Mutating a nanobody against a UspA domain

The surface covered by this nanobody was built largely from helices and loops, with acidic side chains and lysines set among hydrophobic ones. It belonged to a UspA domain-containing protein from the Olavius sp. associated proteobacterium Delta 1. Every structure and outcome here came from a structural model, so the effects are likely but unverified predictions.

Target sequence: MFNRILVALKFGPASLHALKKALELARVSDADLHIFHAQDYTFQETDENDPEFVEIKKKTEIYYADEIEPLLGSLANVTFKSQPADPALHICKLAHMLPADLIVLGCHQLAEKISMGRLDYVGVTILEKAPCPVMLVPFNDR

Starting nanobody: EVQLVESGGGVVQPGGSLRLSCVASRIHYNLDMMAWYRQTPGNQRDWLATIISGDIAIYADSVKGRFTVSRDNAKNTVYLQMNSLRPEDTALYYCRDSRKNYWGQGTLVTVSS

The predicted pose of the binder on its target:
């Protein structure tokens, strides 16, 4: 069904919920799962020893170990990559280069501003530029 | 243009606490990647803490466990709660929008007997 699934990951429960759905698909399809987390692009030119950037990398590693790795189970072909990037452009670039046959991303709705399940700007850009199908996984605000 | 205004600085005894505020002048300001720095005379600004997204934050080793960042989106405000203050925490404290490289004017914190 799918061979290479790409997950766009943010910190938070909506994105973890989307990752869980992608894992279900990867298991039944025996697919490779690629997880990408875009760090803030302002770190692109930052010294690798800059204390703030060091702490960003540590926090990302801890988040992976605590929140993501336990979900993976025995799935053999999982990659996780985190780097400074524009999230929408880099996800679409990765999807082209792998190539990915599915992009998975979460949809998180803030109740106060808009009652409908509206995508943020990053999500809209991915839908417009993706070279493959995109699956949106909605999350109830929790 | 957006202005960042720090407040809450003052004089406190060692072991004391202070809460600094940083208010952005534009409503609905995106507070992700708001950071706190401090500077002593003759030195570069030192990074202390950053709110990455939501309520997730990172801290420099020198302040872990003593300082906590938080935010109130309705007030366009980021806070720095400083506990167990030491004389070496005496500095001019700045907030920064790291994404646009905007800095506040700073608020002075003095920790002395």
């Amino acid at each position: 069904m799918f061979n290479r699934i790409l997950v766009a990951l943010k910190f938070g429960p909506a994105s973890l919920h989307a990752l869980k759905k992608a894992l279900e698909l990867a298991r039944v399809s025996d697919a490779d799962l690629h997880i990408f987390h875009a760090q803030d692009y302002t770190f692109q030119e930052t010294d690798e020893n800059d204390p703030e950037f060091v702490e960003i990398k540590k926090k990302t590693e801890i988040y992976y170990a605590d929140e993501i790795e336990p979900l993976l189970g025995s799935l053999a072909n999982v990659t996780f990559k985190s780097q400074p990037a524009d999230p929408a452009l880099h996800i679409c670039k990765l999807a082209h280069m792998l190539p990915a046959d599915l992009i998975v991303l979460g949809c998180h709705q803030l109740a106060e501003k808009i009652s409908m399940g509206r995508l943020d700007y990053v999500g809209v850009t991915i839908l417009e530029k993706a070279p493959c199908p995109v699956m949106l996984v909605p999350f109830n605000d929790r | 243009e957006v202005q960042l205004v720090e407040s809450g600085g003052g004089v406190v005894q060692p072991g004391g606490s202070l809460r600094l505020s940083c208010v952005a002048s534009r409503i609905h300001y995106n507070l992700d990647m708001m950071a706190w720095y401090r500077q002593t005379p003759g030195n570069q600004r030192d990074w202390l803490a950053t709110i990455i997204s939501g309520d997730i934050a990172i801290y420099a080793d020198s302040v872990k466990g003593r300082f906590t960042v938080s935010r109130d989106n309705a007030k366009n405000t980021v806070y720095l709660q400083m506990n167990s203050l030491r004389p070496e925490d005496t500095a001019l404290y700045y907030c920064r929008d790291s994404r646009k490289n905007y800095w506040g004017q700073g608020t002075l914190v003095t920790v002395s007997s």

Numbering runs sequentially along each chain, with no antibody scheme. At the start, the binder's CDR1 laid M33 against target D40 and F43. In CDR2, T50 hydrogen-bonded to target E52, while binder I52, I56 and I58 together covered target F11, E55, I56 and K59. From the framework, W47 rested on target P51, E52 and E55, and binder K64 formed a salt bridge with that E55. Each step mutated the best binder so far, called the reference.

Step 1. A35Y in CDR1 and R99K in CDR3 together scored far below the reference. Binder A35 had grazed target E52, and R99 had grazed target D40 and T42. The variant could not be placed reliably. Tyrosine may have been too large for alanine's space, but neither mutation was tested alone.

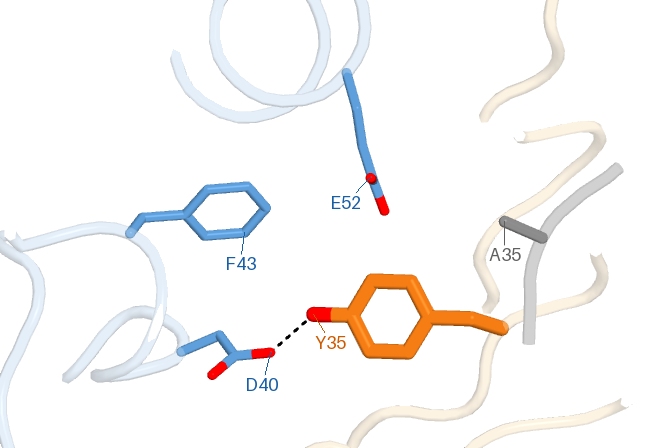
Binder mutation A35Y near target D40, F43 and E52, with the old side chain gray, the new one orange and target residues blue. These views use one predicted model apiece and draw its polar contacts as dashes; a bond that most other predictions lack is treated as absent in the text.

Step 2. H28G, in CDR1, scored about level with the reference and was not kept. Neither histidine nor glycine made lasting contact with the target, which probably explained the indifference.

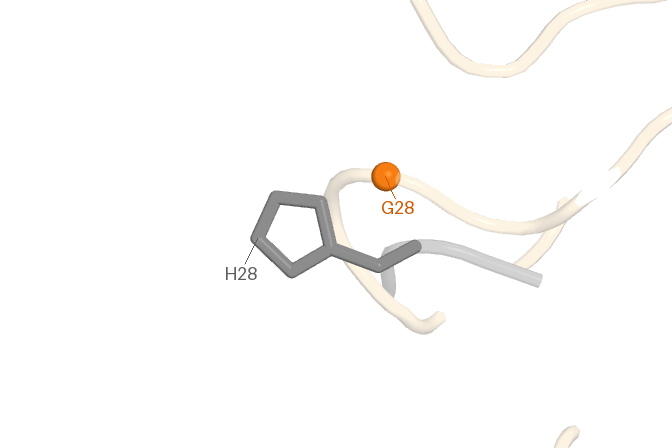
Binder mutation H28G, with no target residue near enough to draw.

Step 3. With T50K and A57Q in CDR2, the design scored far below the reference. Binder T50 had hydrogen-bonded to target E52, and A57 had brushed target K59. Lysine might seem a natural partner for glutamate, yet no dependable complex emerged, perhaps because its long chain did not fit.

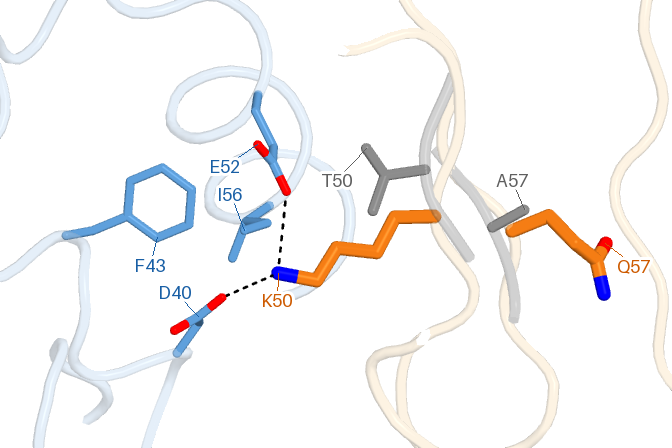
T50K and A57Q beside target D40, F43, E52 and I56.

Step 4. S53W in CDR2, paired with R99S in CDR3, scored far below the reference. The serine had only skimmed target F11, and the arginine target D40 and T42. The variant's placement was uncertain; with so little contact to lose, tryptophan's bulk was a plausible cause.

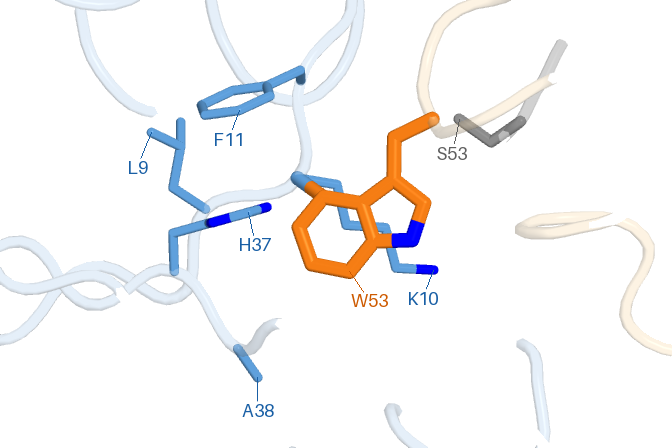
S53W near target K10, F11 and H37.

Step 5. The CDR2 mutations T50Y, I52V, I56L and I58Q scored far below the reference. They replaced both the hydrogen-bond partner of target E52 and the isoleucines covering target F11, E55, I56 and K59. No convincing arrangement remained, and the blame could not be apportioned.

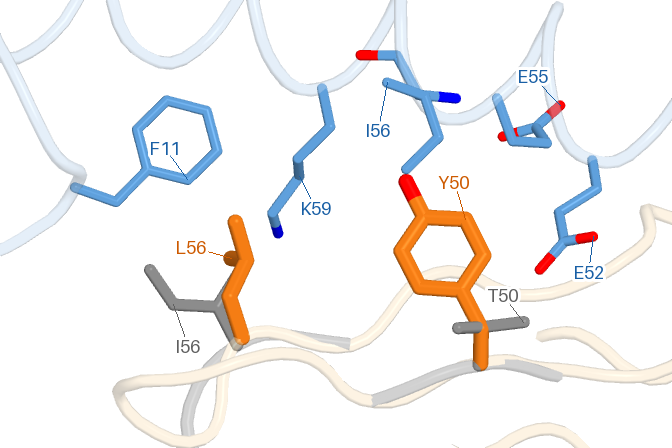
Binder T50Y and I56L overlaid on the earlier pose, near target F11, E52, I56 and K59.

Step 6. T50V and Y59N, both in CDR2, scored below the reference. Valine, shaped like threonine but lacking its hydroxyl, traded the hydrogen bond for packing against target E52 and I56. Binder position 59 lost its faint touch on target E55. The nanobody shifted, gaining hydrogen bonds from its Y37 to target E52 and from its G54 to target F11, but losing its K64 salt bridge. The gains apparently did not cover the losses.

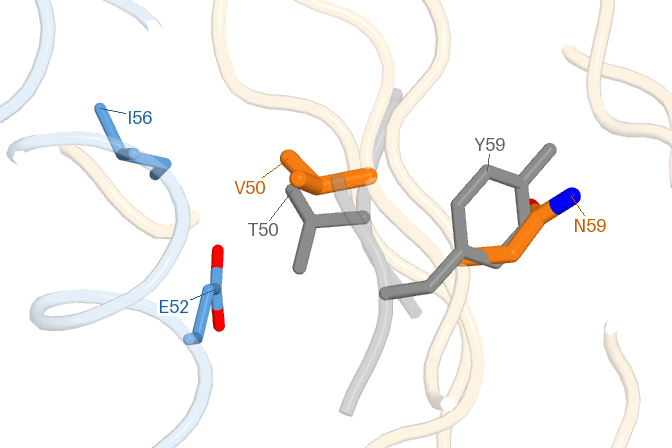
T50V and Y59N with target E52 and I56.

Step 7. Combining M33I, I52S, Y59F and R99N across the CDRs gave a design that scored far below the reference. Binder M33 had lain against target D40 and F43, and binder I52 against target I56; the others had been marginal. Shortening those packing side chains may have been why the model found no trustworthy fit.

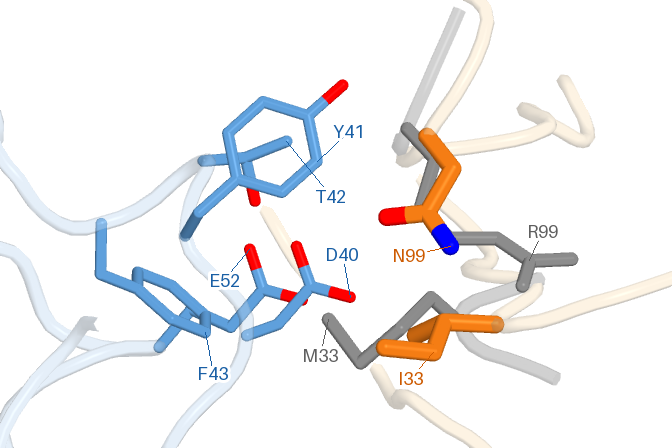
M33I and R99N overlaid on the earlier pose, near target D40, T42 and F43.

Step 8. S53L alone scored below the reference. Where this CDR2 serine had hardly reached target F11, leucine pressed against target K10 and F11. The added contact did not explain the drop, though the target loop may have preferred a small, polar neighbour.

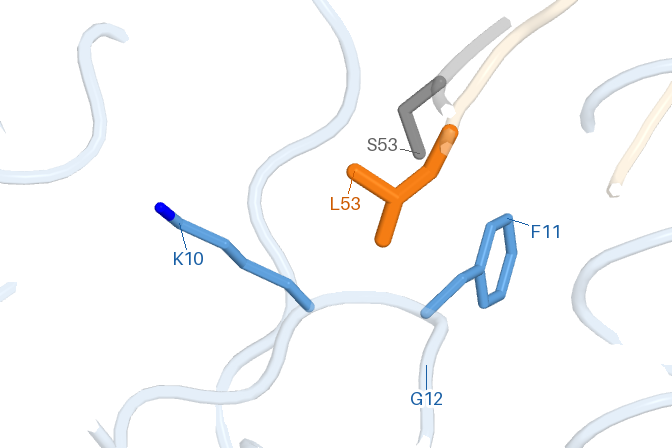
S53L beside target K10, F11 and G12.

Step 9. I58W, in CDR2, scored far below the reference. Isoleucine had nestled against E55, I56 and K59 on a target helix, whereas the tryptophan variant had no reliable placement. The large ring presumably could not fit the same space.

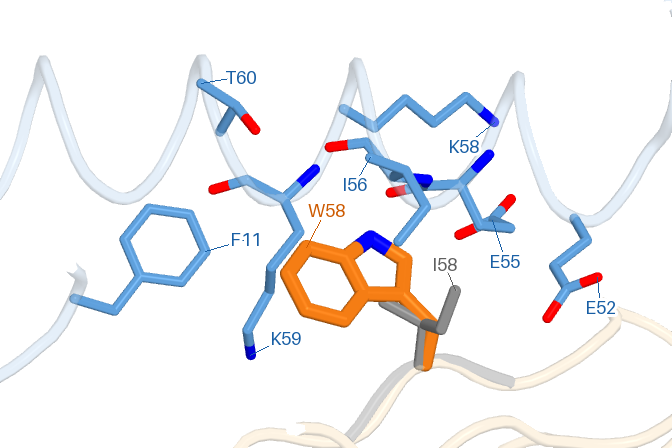
I58W overlaid on the earlier pose, near target E55, I56 and K59.

Step 10. The pair I58S and R99H scored far below the reference, and the complex became uncertain. Serine probably offered too little nonpolar surface to target E55, I56 and K59, although replacing the arginine near target D40 and T42 could also have mattered.

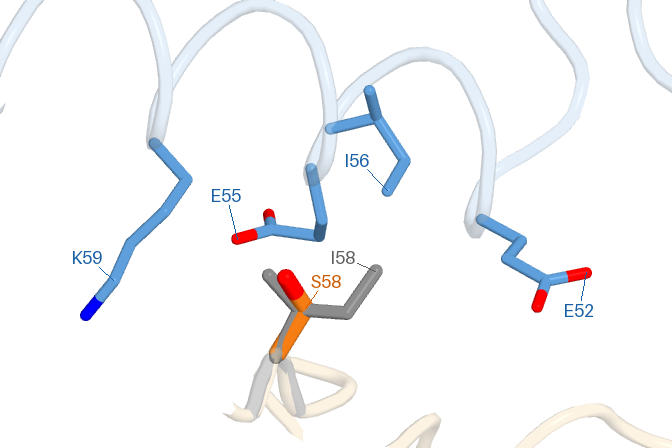
I58S overlaid on the earlier pose, near target E52, E55, I56 and K59.

Step 11. A35S, T50I, I58L and R99K together scored far below the reference. Isoleucine at binder position 50 could not keep the hydrogen bond to target E52, and leucine at 58 altered the branching that had faced the target helix. Without a credible complex, these remained only possible causes. The starting design was still the reference.

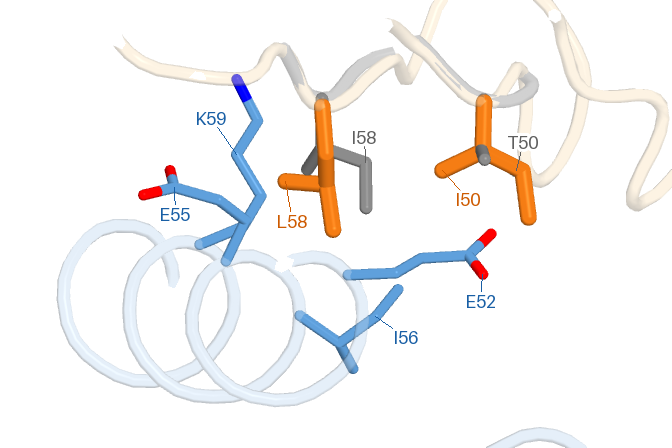
I58L and T50I overlaid on the earlier pose, near target E52, E55, I56 and K59.

Step 12. I52L, in CDR2, scored above the reference and was carried forward. Isoleucine had leaned on target I56; leucine met target F11 instead. Binder S53 also settled against F11, binder G54 formed a backbone-to-backbone hydrogen bond with it, and binder M33 reached target I56. Moving the side chain's branch point seemed to seat CDR2 better against the target loop.

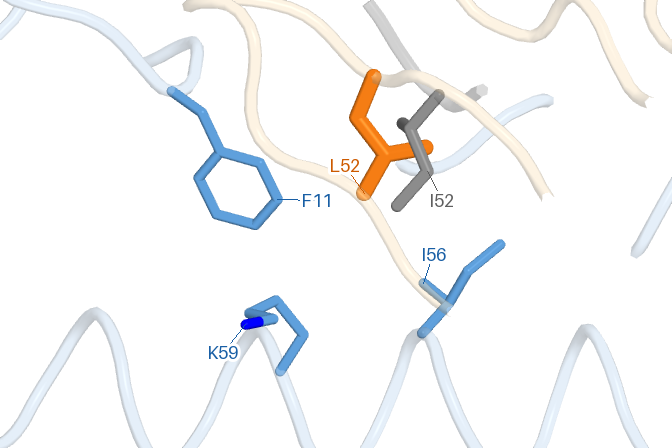
I52L with target F11, I56 and K59.

Step 13. With S98R and R99Q in CDR3, the design scored above the reference and replaced it. Binder S98 had scarcely reached target T42 and E52. Arginine, long and positively charged, formed a salt bridge with target E52, hydrogen-bonded to T42 and lay against F43. Binder Q99 kept its predecessor's packing on target D40 and added a hydrogen bond to it. Either mutation, or both, could have supplied the gain.

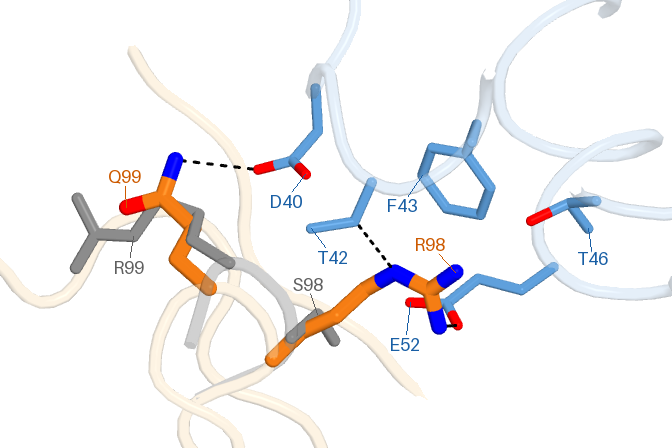
S98R and R99Q among target D40, T42, F43 and E52.

Step 14. H28G with the reversal L52I scored below the reference. Binder position 28 stayed out of contact. Isoleucine touched target I56 as well as F11, and binder I56 reached target Y63, so the contacts did not explain the decline. Steps 2 and 12 pointed to L52I as the likelier cause.

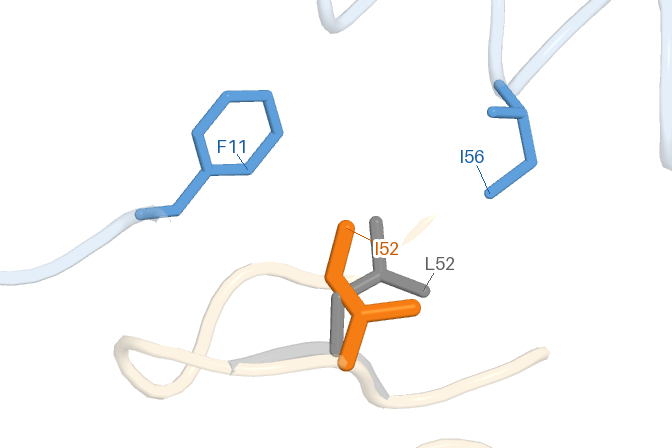
L52I beside target F11 and I56.

Step 15. H28G and M33W in CDR1, with A57G and I58V in CDR2, scored above the reference, and all were kept. Tryptophan covered target Q39 and I56 in addition to methionine's partners, D40 and F43. Valine preserved the packing on target E55, I56 and K59, while binder G28 and G57 merely brushed target M116 and K59, respectively. Elsewhere, binder I56 gained target Y63, and binder Q99 gained target Y41. The broad ring plausibly filled this partly hydrophobic patch better, but its contribution was not isolated.

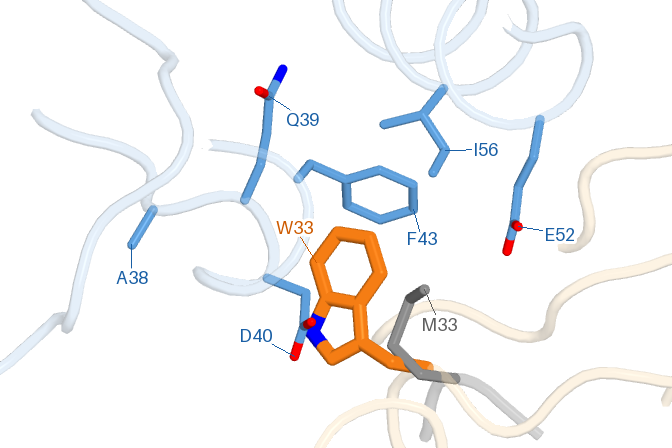
M33W among target Q39, D40, F43 and I56.

Step 16. S53Y scored far below the reference. By now, this CDR2 serine lay against target K10 and F11 and hydrogen-bonded to the F11 backbone. Tyrosine extended the packing to target G12 but gave up that bond. Also lost were binder D32's salt bridge to target K10, binder G54's backbone bond to target F11, and binder I56's contact with target Y63. The ring probably wedged the loops apart.

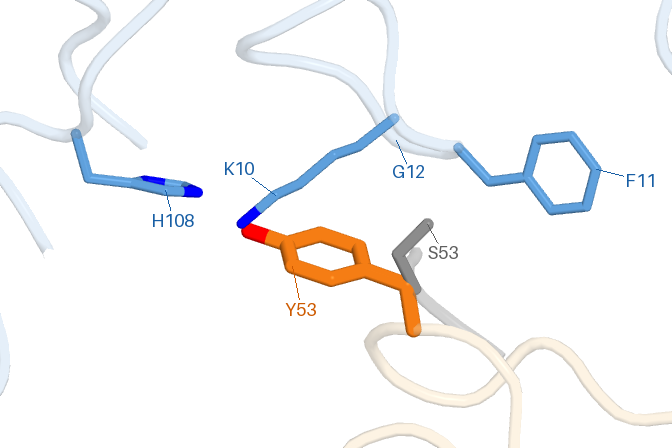
S53Y beside target K10, F11 and G12.

Step 17. Together, L52Y and S53F in CDR2 scored far below the reference. Tyrosine retained leucine's contact with target F11, added packing on H37 and I56, and hydrogen-bonded to H37 and T60. Phenylalanine also reached target H37, but lacked serine's bond to the F11 backbone. The binder further lost its D32 salt bridge and its G54 and Q99 hydrogen bonds. The resemblance to step 16 suggested that bulk at position 53 was again costly.

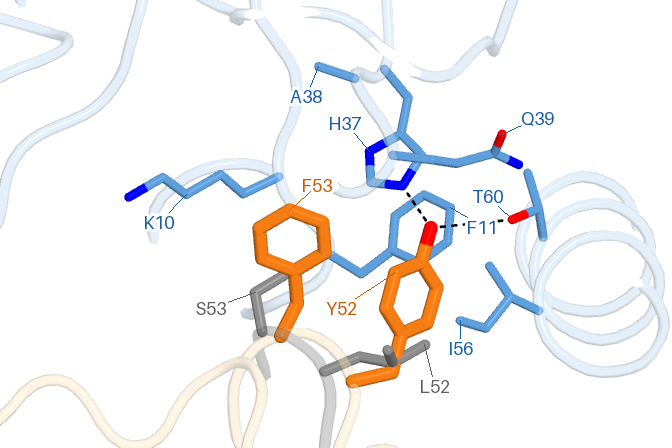
L52Y and S53F among target K10, F11, H37, I56 and T60.

Step 18. G57Y in CDR2 and R98W in CDR3 scored far below the reference. The glycine had only grazed target K59, but the arginine had engaged target T42, F43, T46 and E52. The variant could not be positioned with confidence. Losing arginine's charge and hydrogen bonds was a likely reason, though the tyrosine may have contributed.

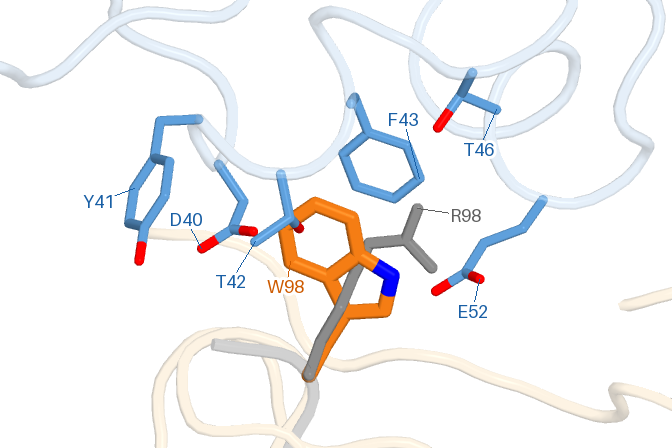
R98W overlaid on the earlier pose, near target T42, F43, T46 and E52.

The best design came from step 15 and carried H28G, M33W, I52L, A57G, I58V, S98R and R99Q. It scored far above the start, with a confidently predicted interface.

Final nanobody: EVQLVESGGGVVQPGGSLRLSCVASRIGYNLDWMAWYRQTPGNQRDWLATILSGDIGVYADSVKGRFTVSRDNAKNTVYLQMNSLRPEDTALYYCRDRQKNYWGQGTLVTVSS

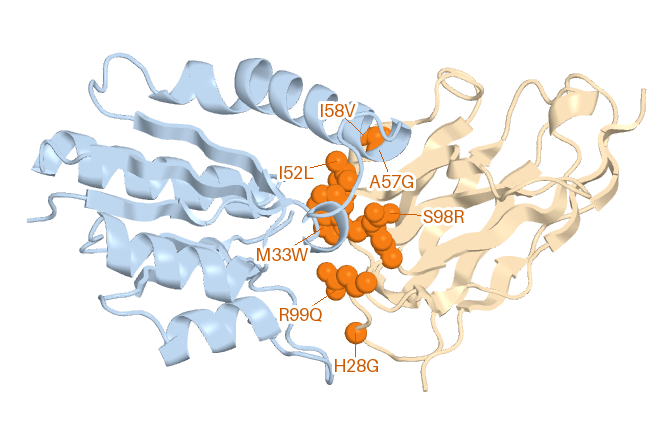
The final complex, with the target pale blue, the binder pale orange and side chains that differ from the start as orange spheres.

What, then, did this target want? At its K10 and F11 loop, the predictions favored a close approach by the binder: leucine at 52, a small hydrogen-bonding serine at 53, the G54 backbone, and acidic D32 facing the lysine. Along the target helix bearing E52 and K59, they favored the binder's T50 hydroxyl, aromatic W47, a K64 salt bridge, and compact branched side chains at 56 and 58. Around target D40 and F43, they favored a binder with broad W33, polar Q99 and positive R98 reaching to target E52, although each arrived alongside other mutations.

The predictions argued against larger residues at binder position 53, tryptophan at 58, and every tested combination that replaced T50 or R98. Extra packing was a poor trade when it cost backbone hydrogen bonds and a salt bridge.